Student: The target is an ADP-ribosyltransferase from Pseudomonas aeruginosa, or possibly one domain of it.

Target sequence: AFEKSGQAEQVVKTFRGTRGGDAFNAVEEGKVGHDDGYLSTSLNPGVARSFGQGTISTVFGRSGIDVSGISNYKKEKEILYNKETDMRVLLSASDEQGVTRRVLEEAA

Starting minibinder, 92 residues: SILKRLIELAEQQLKAAEDDDDDDDDDEIDMEMRNLLRQFKSAIKHGKIKLSARIKKQIAMVFLQGLTLKGKSKKAKKKYKKLIKKAKKLVQ

Modelled complex:
């Protein structure tokens, strides 16, 4: 279970990169879906891209937990979302290089 | 209009990204751009804005690249400036 410590109520923008597609490929724009596992994101877009360039997501959410204190790389500024956190796909598009770019927002 | 406001926000985002000190301003611009994206999607869904697929993709790129602009290279910022100029022509 995720820690029950107080979660920030303000929306935080973070980023996630994956080599290929991700769980949200199967989610129609405007609809809600989730990753079955934890969703690892970073406050630093450059760090997020280092994990992969097939899909680059911008994530707006409230329930992510700052886990940088237990990370091997504190510069990653990792924000971790619990398993199966519901996210709405606000926008999904591919750029000229074939990179899928996505905006996700945590569903209330 | 939604598109006119998007251009204003995109220019503010570019200016903020060119400065080194941008914490609070970036957060406010990001939140407003997110809210505008919601409004844009709603307007398309309800037929209030009708755009070709090509133009919708151009506008989508203004949103997507603006939200990831912080910390990107000078090349990325220059590319974003060109996207803004293209989008301005569409709303004129």
């Amino acid at each position: 279970a995720f820690e029950k410590s107080g979660q920030a109520e303000q929306v935080v923008k973070t980023f996630r990169g994956t080599r290929g597609g991700d769980a949200f490929n199967a989610v129609e724009e405007g609809k809600v879906g989730h990753d079955d596992g934890y969703l690892s994101t970073s406050l630093n877009p450059g760090v997020a891209r280092s994990f992969g360039q097939g899909t680059i997501s911008t994530v707006f959410g409230r329930s992510g937990i700052d886990v940088s204190g237990i990370s091997n790389y504190k510069k990653e500024k990792e924000i971790l979302y619990n398993k199966e956190t519901d996210m709405r796909v606000l926008l999904s598009a591919s750029d000229e290089q074939g990179v899928t770019r996505r905006v996700l927002e945590e569903a209330a | 209009s939604i598109l006119k406001r998007l251009i204003e926000l995109a220019e503010q985002q570019l200016k903020a990204a060119e400065d080194d000190d941008d914490d609070d301003d970036d957060d406010e611009i990001d939140m407003e751009m997110r809210n505008l994206l919601r409004q844009f999607k709603s307007a398309i869904k309800h037929g209030k804005i009708k755009l070709s697929a090509r133009i919708k993709k151009q506008i989508a790129m203004v949103f997507l690249q603006g939200l990831t602009l912080k910390g990107k290279s000078k090349k990325a910022k220059k590319k974003y400036k060109k996207l803004i100029k293209k989008a301005k022509k569409l709303v004129q």

How does the binder sit?

Tutor: Its second and third helices lie across the target's strands. On helix 2, D30 pairs with target K13, R34 and R38 with target E105, and K41 with target E29. Binder L37, A60 and L64 gather around target L91, while K57 hydrogen-bonds to the backbone of target S94. Every structure and outcome here is computed, and none is measured.

Student: Binder R34, in helix 2, touches target F60 as well as E105. Is the R34->Y mutant predicted to bind worse?

Tutor: No, far better, and it becomes the baseline. Tyrosine keeps target F60, adds L90, and both packs against and hydrogen-bonds to E105. Its ring probably covers this greasy patch better while the hydroxyl satisfies the acid.

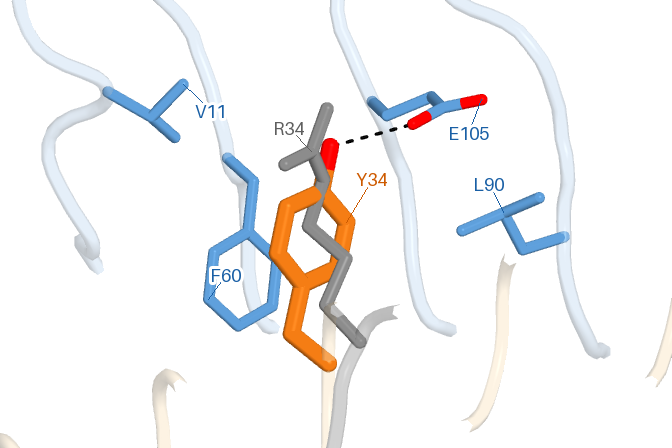
R34->Y beside target V11, F60, L90 and E105, with the old side chain gray, the new one orange and target residues blue. These views use one predicted model apiece and draw its polar contacts as dashes; some don't hold up in repeat predictions, and the text doesn't count them.

Student: In helix 2, L37 rests on target L90, L91 and V103, and R38 pairs with target E105. Do L37->K and R38->H together strengthen or weaken the complex?

Tutor: They are predicted to weaken it greatly, leaving no reliable pose. Putting a charge among hydrophobic residues and giving up a salt bridge could each be costly.

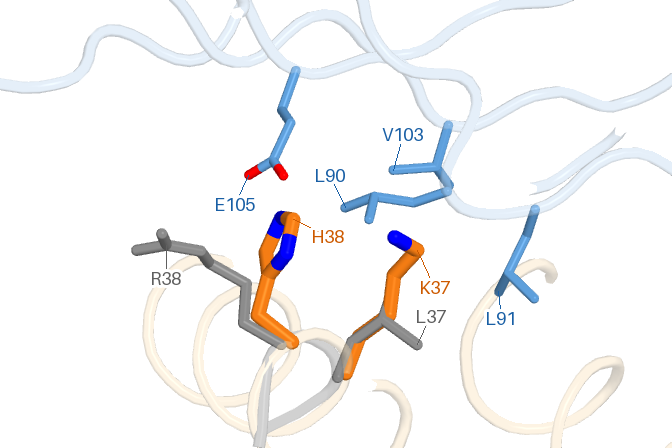
L37->K and R38->H, laid onto the baseline pose, near target L90, L91, V103 and E105.

Student: In helix 3, Q65 grazes target R101, while L67 touches target V103 and makes a backbone hydrogen bond to T58. Does the mutant with Q65->K and L67->F show enhanced affinity over the baseline?

Tutor: Yes, enhanced in the prediction, so both mutations carry forward. The lysine lies along target D95 and R101 and pairs with E96; the phenylalanine covers target T58, F60 and V103. Charge matching and fuller packing may both help, but their shares are unknown.

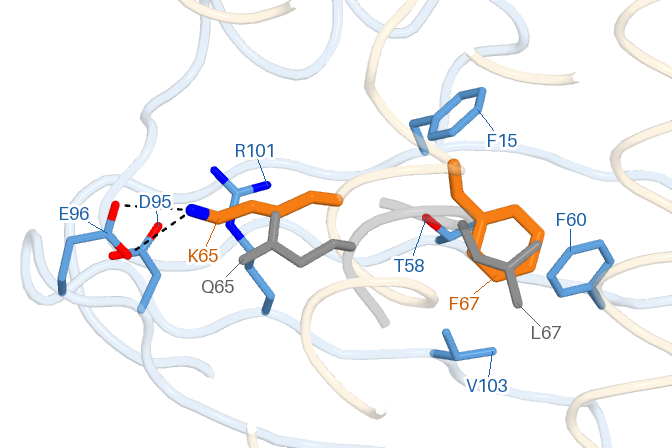
Q65->K and L67->F with target T58, F60, D95, E96, R101 and V103.

Student: Binder K41, in helix 2, pairs with target E29 and touches L90, and F67 has the packing you describe. Is binding worse or better with K41->Y and F67->N?

Tutor: Worse, as modelled. Tyrosine touches target L90 and G30, bonding to the latter's backbone, but the salt bridge is gone. Asparagine bonds to target K13 and T58 while leaving F60 and V103, perhaps a poor trade for the ring.

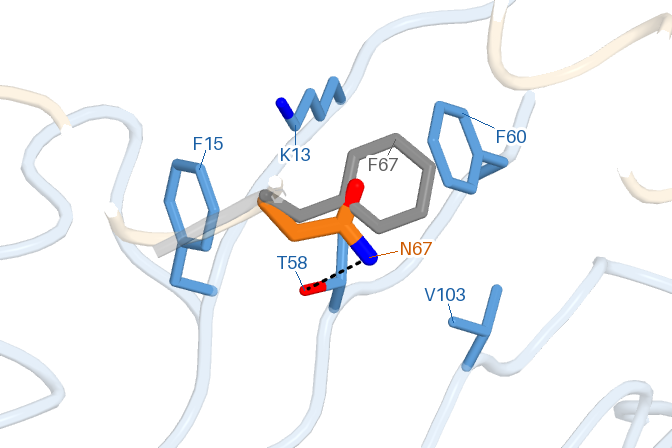
F67->N with target K13, T58, F60 and V103.

Student: Binder K57, in helix 3, bonds to the backbone of target S94. Is K57->Y favourable or unfavourable?

Tutor: Strongly unfavourable by prediction, and no dependable pose emerges. A stiff ring presumably cannot replace lysine's flexible reach and charged tip.

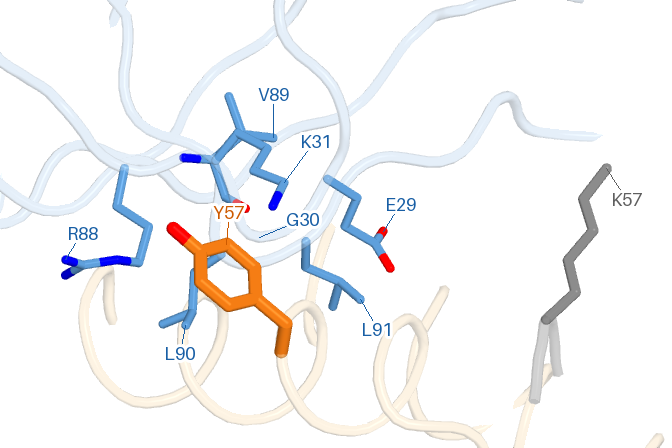
K57->Y, laid onto the baseline pose, with target E29, G30, L90 and L91.

Student: Binder M31, in helix 2, touches target V11 and F60. Is M31->I going to bind worse?

Tutor: No, about equally in the model, so methionine stays. Isoleucine keeps target F60 and loses V11, which suggests the latter contact matters little.

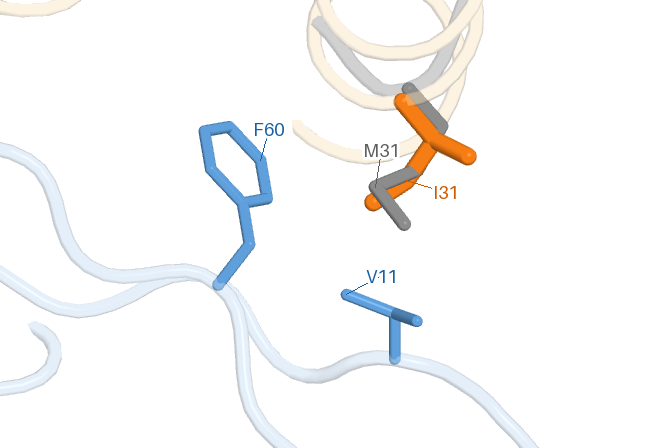
M31->I beside target V11 and F60.

Student: Binder Y34 lies against target F60, L90 and E105. Does reverting it, Y34->R, strengthen or weaken the present complex?

Tutor: It weakens the computed complex severely, and the binder has no convincing placement. Even with K65 and F67 present, arginine seems unable to supply the ring's packing.

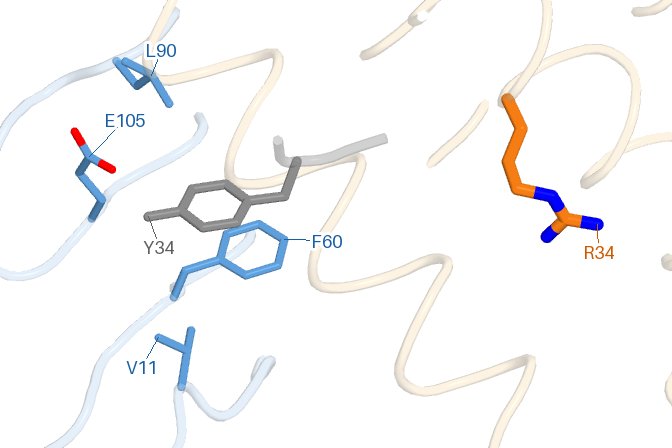
Y34->R, laid onto the baseline pose, near target F60, L90 and E105.

Student: Back at binder K57 and its bond to target S94, does K57->H enhance affinity?

Tutor: No, predicted affinity is greatly diminished. The binder adopts another pose, with histidine touching target D95 and bonding to R101. Both rings tried here fare badly, so lysine's length or charge may help fix the placement.

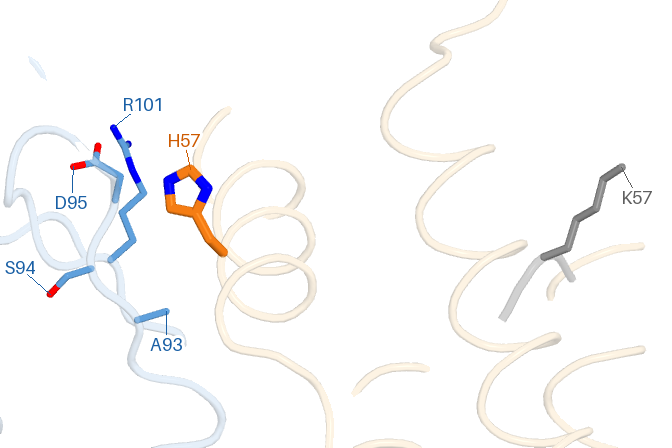
K57->H, with the old binder laid onto the new pose, near target S94, D95 and R101.

Student: Binder D26, in helix 2, has no lasting target contact, whereas L64, in helix 3, nestles against target L91, A93, R101 and R102. Is binding worse or better with D26->N and L64->Y?

Tutor: Worse, the model says. Binder N26 stays clear. Tyrosine adds target V103 and bonds to the S92 and A93 backbone, but binder K57 loses target S94, M61 loses A93, and D27 loses a salt bridge to K13. The bulkier ring may displace its neighbours, though it isn't tested alone.

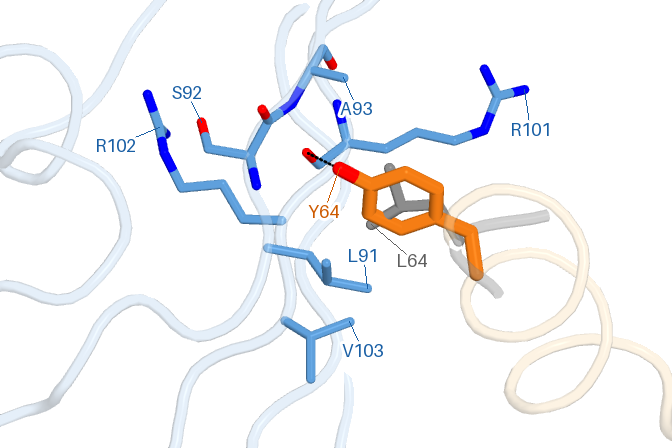
L64->Y with target L91, S92, A93, R101, R102 and V103.

Student: Binder K65 lies on target D95 and R101 and pairs with E96. Is K65->P favourable or unfavourable?

Tutor: Very unfavourable for predicted binding. Proline hardly reaches target R101, and binder K57 and M61 lose their contacts around target A93 to D95. Besides removing the charge, proline probably distorts helix 3.

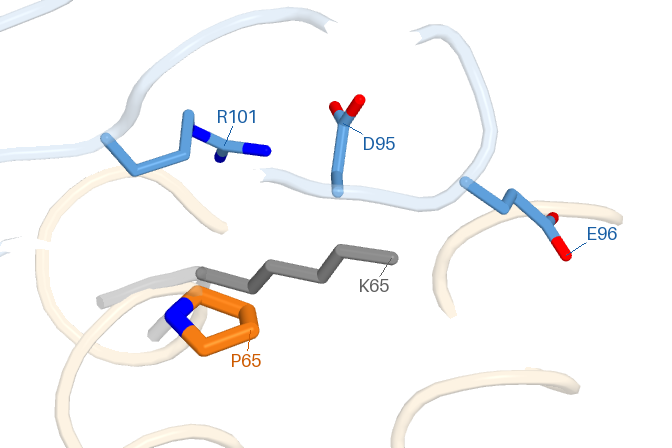
K65->P near target D95, E96 and R101.

Student: Binder Y34 packs on target F60 and L90 and bonds to E105. Is Y34->K going to bind worse?

Tutor: Yes, far worse by prediction, with no trustworthy pose. As with arginine, a positive charge near target E105 appears to be no substitute for an aromatic face.

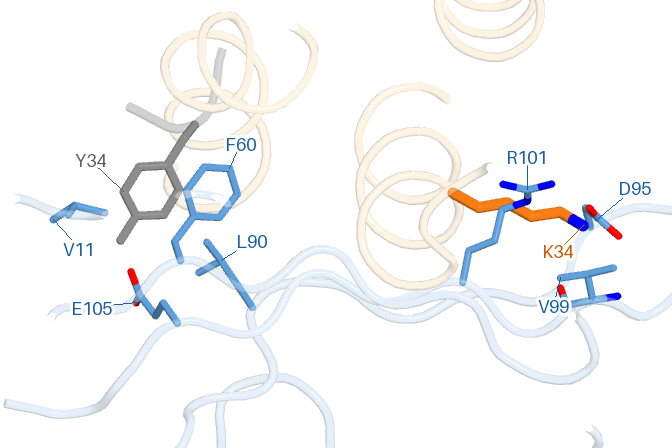
Y34->K, laid onto the baseline pose, with target F60, L90 and E105.

Student: Binder K65 pairs with target E96, and F67 covers target T58, F60 and V103. Do K65->N and F67->N strengthen or weaken the complex?

Tutor: They weaken it in the model. Binder N65 only brushes target R101, and N67 sits on target K13 and T58. Both mutants containing N67 lose ground, consistent with a need for hydrophobic bulk, but each carries another mutation.

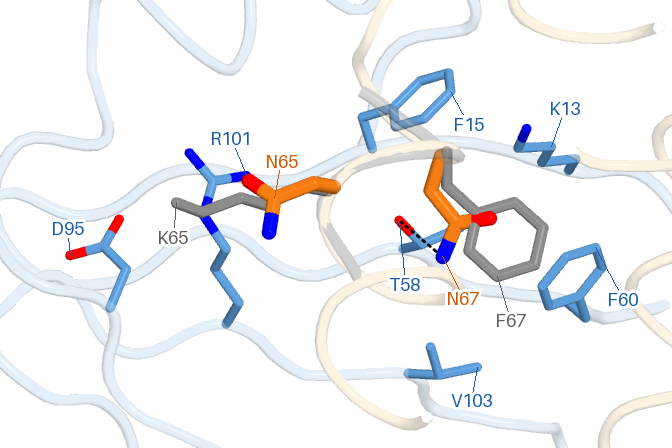
K65->N and F67->N with target K13, T58, F60, D95, R101 and V103.

Student: Take binder Y34, on target F60, L90 and E105, and K65, on target D95, E96 and R101. Do Y34->V and K65->D enhance affinity?

Tutor: No, computed affinity falls sharply and the pose changes. Valine makes no stable contact, although aspartate pairs with target R101. Valine may be too short, and an acid may suit target D95 and E96 poorly.

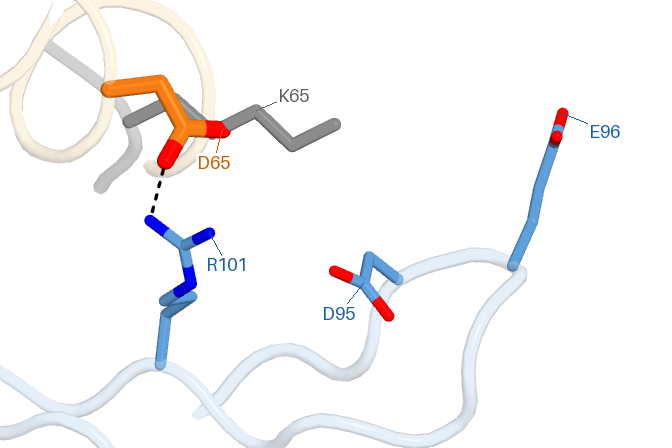
K65->D near target D95, E96 and R101.

Student: Binder L37 touches target L90, L91 and V103, and F63, in helix 3, touches target L91. Is binding worse or better with L37->F and F63->L?

Tutor: It is expected to be worse. Binder L63 keeps target L91, while F37 keeps L90 and L91 but loses V103. Both remain hydrophobic, so shape is a plausible cause.

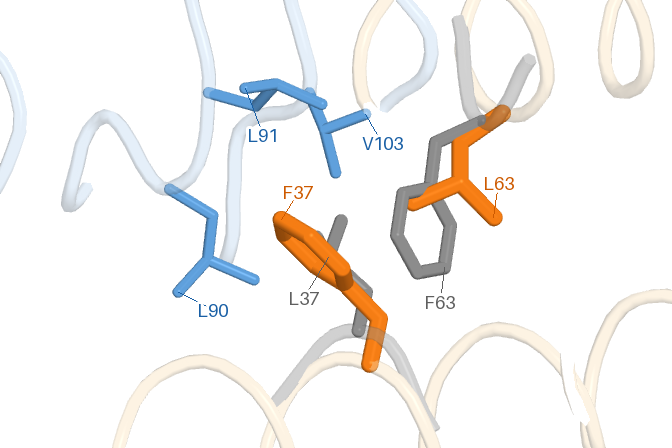
L37->F and F63->L with target L90, L91 and V103.

Student: Binder A16, in helix 1, makes no consistent target contact. Is A16->Q favourable or unfavourable?

Tutor: Neither; it looks neutral in the prediction and isn't kept. Glutamine also stays off the target.

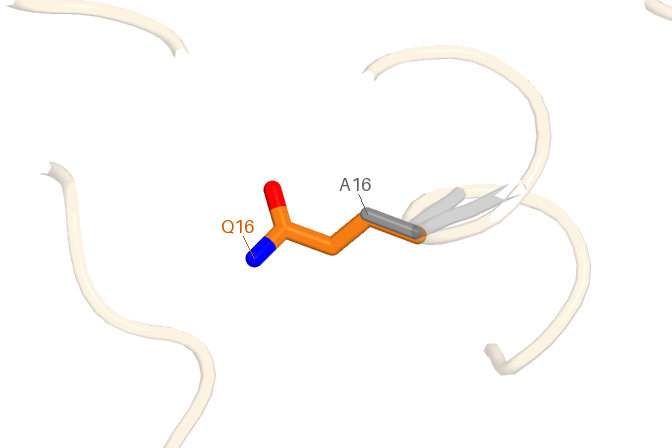
A16->Q, with no target residue close enough to draw.

Student: Binder M31 touches target V11 and F60, and Y34 bonds to target E105. Are M31->N and Y34->F going to make binding worse?

Tutor: Yes, worse as computed. Phenylalanine keeps the packing on target F60, L90 and E105 but cannot form the hydrogen bond, and asparagine drops out of contact. Either loss could be responsible.

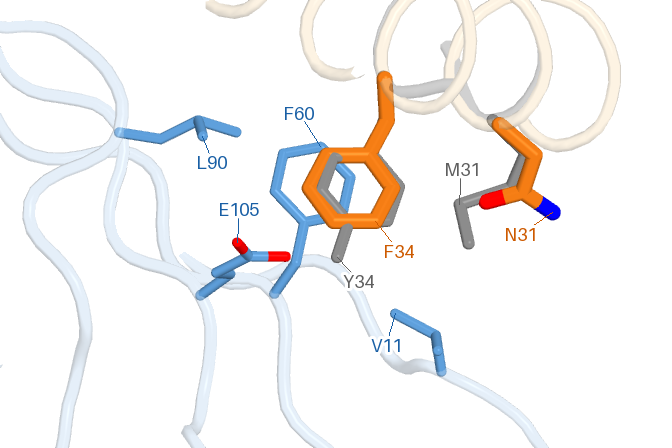
M31->N and Y34->F with target V11, F60, L90 and E105.

Student: Binder F63 rests on target L91. Does F63->A strengthen or weaken the complex?

Tutor: It is predicted to do neither, so the baseline stands. Alanine scarcely meets target L91, and binder L37 and K65 shed some contacts without evident cost. The ring seems dispensable, which points toward L37->F as the likelier problem in the earlier pair.

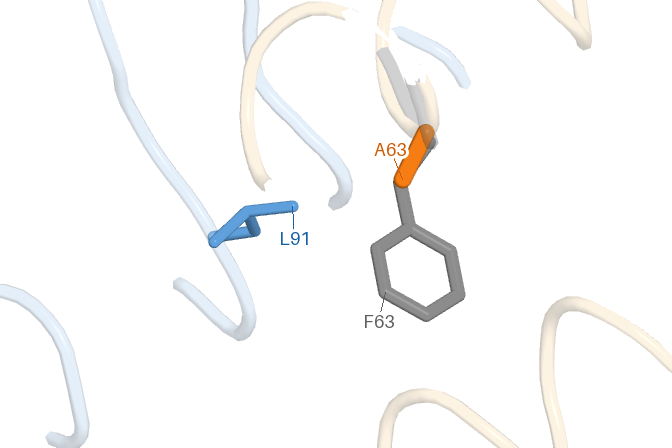
F63->A beside target L91.

Student: Binder A60, in helix 3, also touches target L91. Does A60->Y enhance affinity?

Tutor: No, modelled affinity is comparable, and alanine stays. Tyrosine keeps target L91 and reaches E29 with a hydrogen bond. The contacts don't explain why this brings no gain.

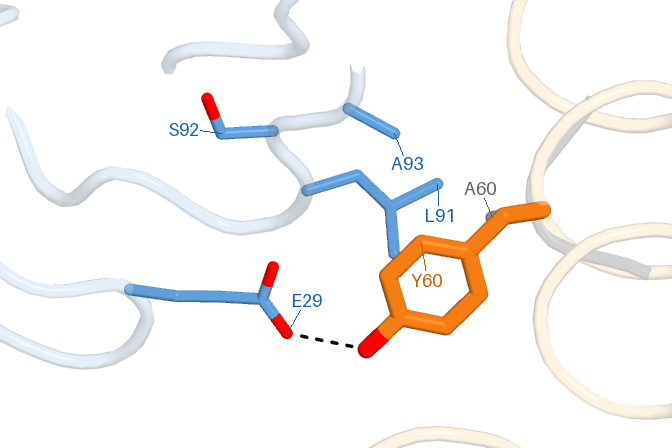
A60->Y with target E29, L91, S92 and A93.

Student: Binder L64 packs against target L91, A93, R101 and R102. Is binding worse or better with L64->R?

Tutor: Worse, by prediction. Arginine loses target R102 and puts a positive charge near R101. As in the tyrosine mutant, binder K57 lets go of target S94 and M61 of A93, so larger side chains may unseat this stretch of helix.

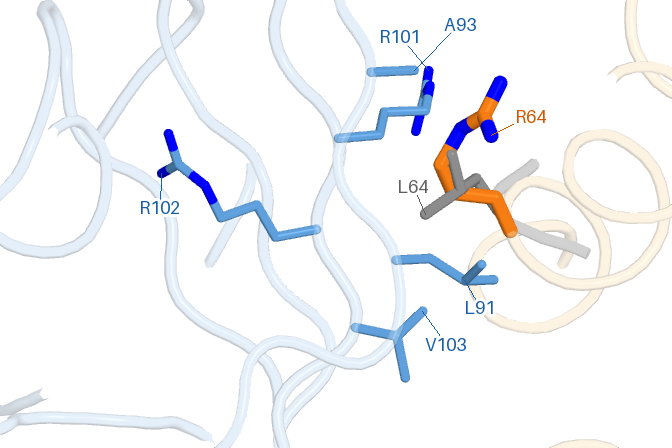
L64->R with target L91, A93, R101, R102 and V103.

Student: Which design is best overall?

Tutor: The one carrying R34->Y, Q65->K and L67->F. It is predicted to bind far better than the start, with a confidently modelled interface.

Final sequence: SILKRLIELAEQQLKAAEDDDDDDDDDEIDMEMYNLLRQFKSAIKHGKIKLSARIKKQIAMVFLKGFTLKGKSKKAKKKYKKLIKKAKKLVQ

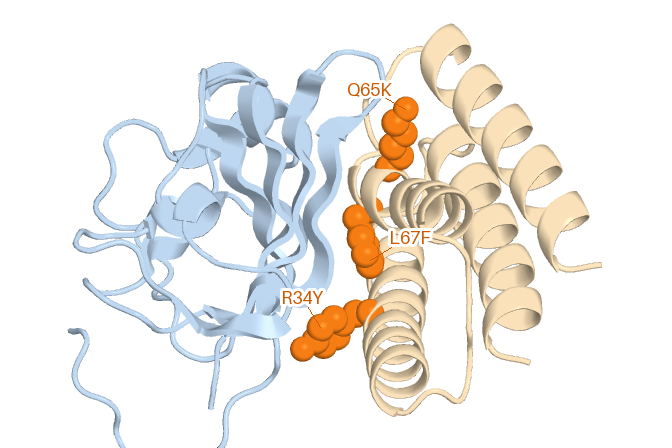
The final complex, with the target pale blue, the binder pale orange and side chains that differ from the start as orange spheres.

Student: What does this target want from a binder?

Tutor: The predictions favor hydrophobic packing on its strands, with polar anchors around it. The clearest case is tyrosine at binder position 34, covering target F60 and L90 and bonding to E105. Lysine at binder 57, reaching the backbone of target S94, is also strongly preferred, as is leucine over arginine at 64, against target L91 and A93.

Evidence from paired mutations supports binder L37 on target L90, L91 and V103, binder F67 on target T58, F60 and V103, and binder K65 beside target E96. The salt bridges from binder R38 and K41 seem worth keeping, though neither is tested alone. Binder positions 16, 60 and 63 tolerate their single mutations, and 31 accepts isoleucine.

The predictions argue against positive charge at binder 34 or 64, rings at 57 and proline at 65, and less firmly against charge at 37, extra bulk at 37 or 64, and a small polar residue at 67. New hydrogen bonds alone are a poor guide, since several mutants gain them with no rise in predicted affinity.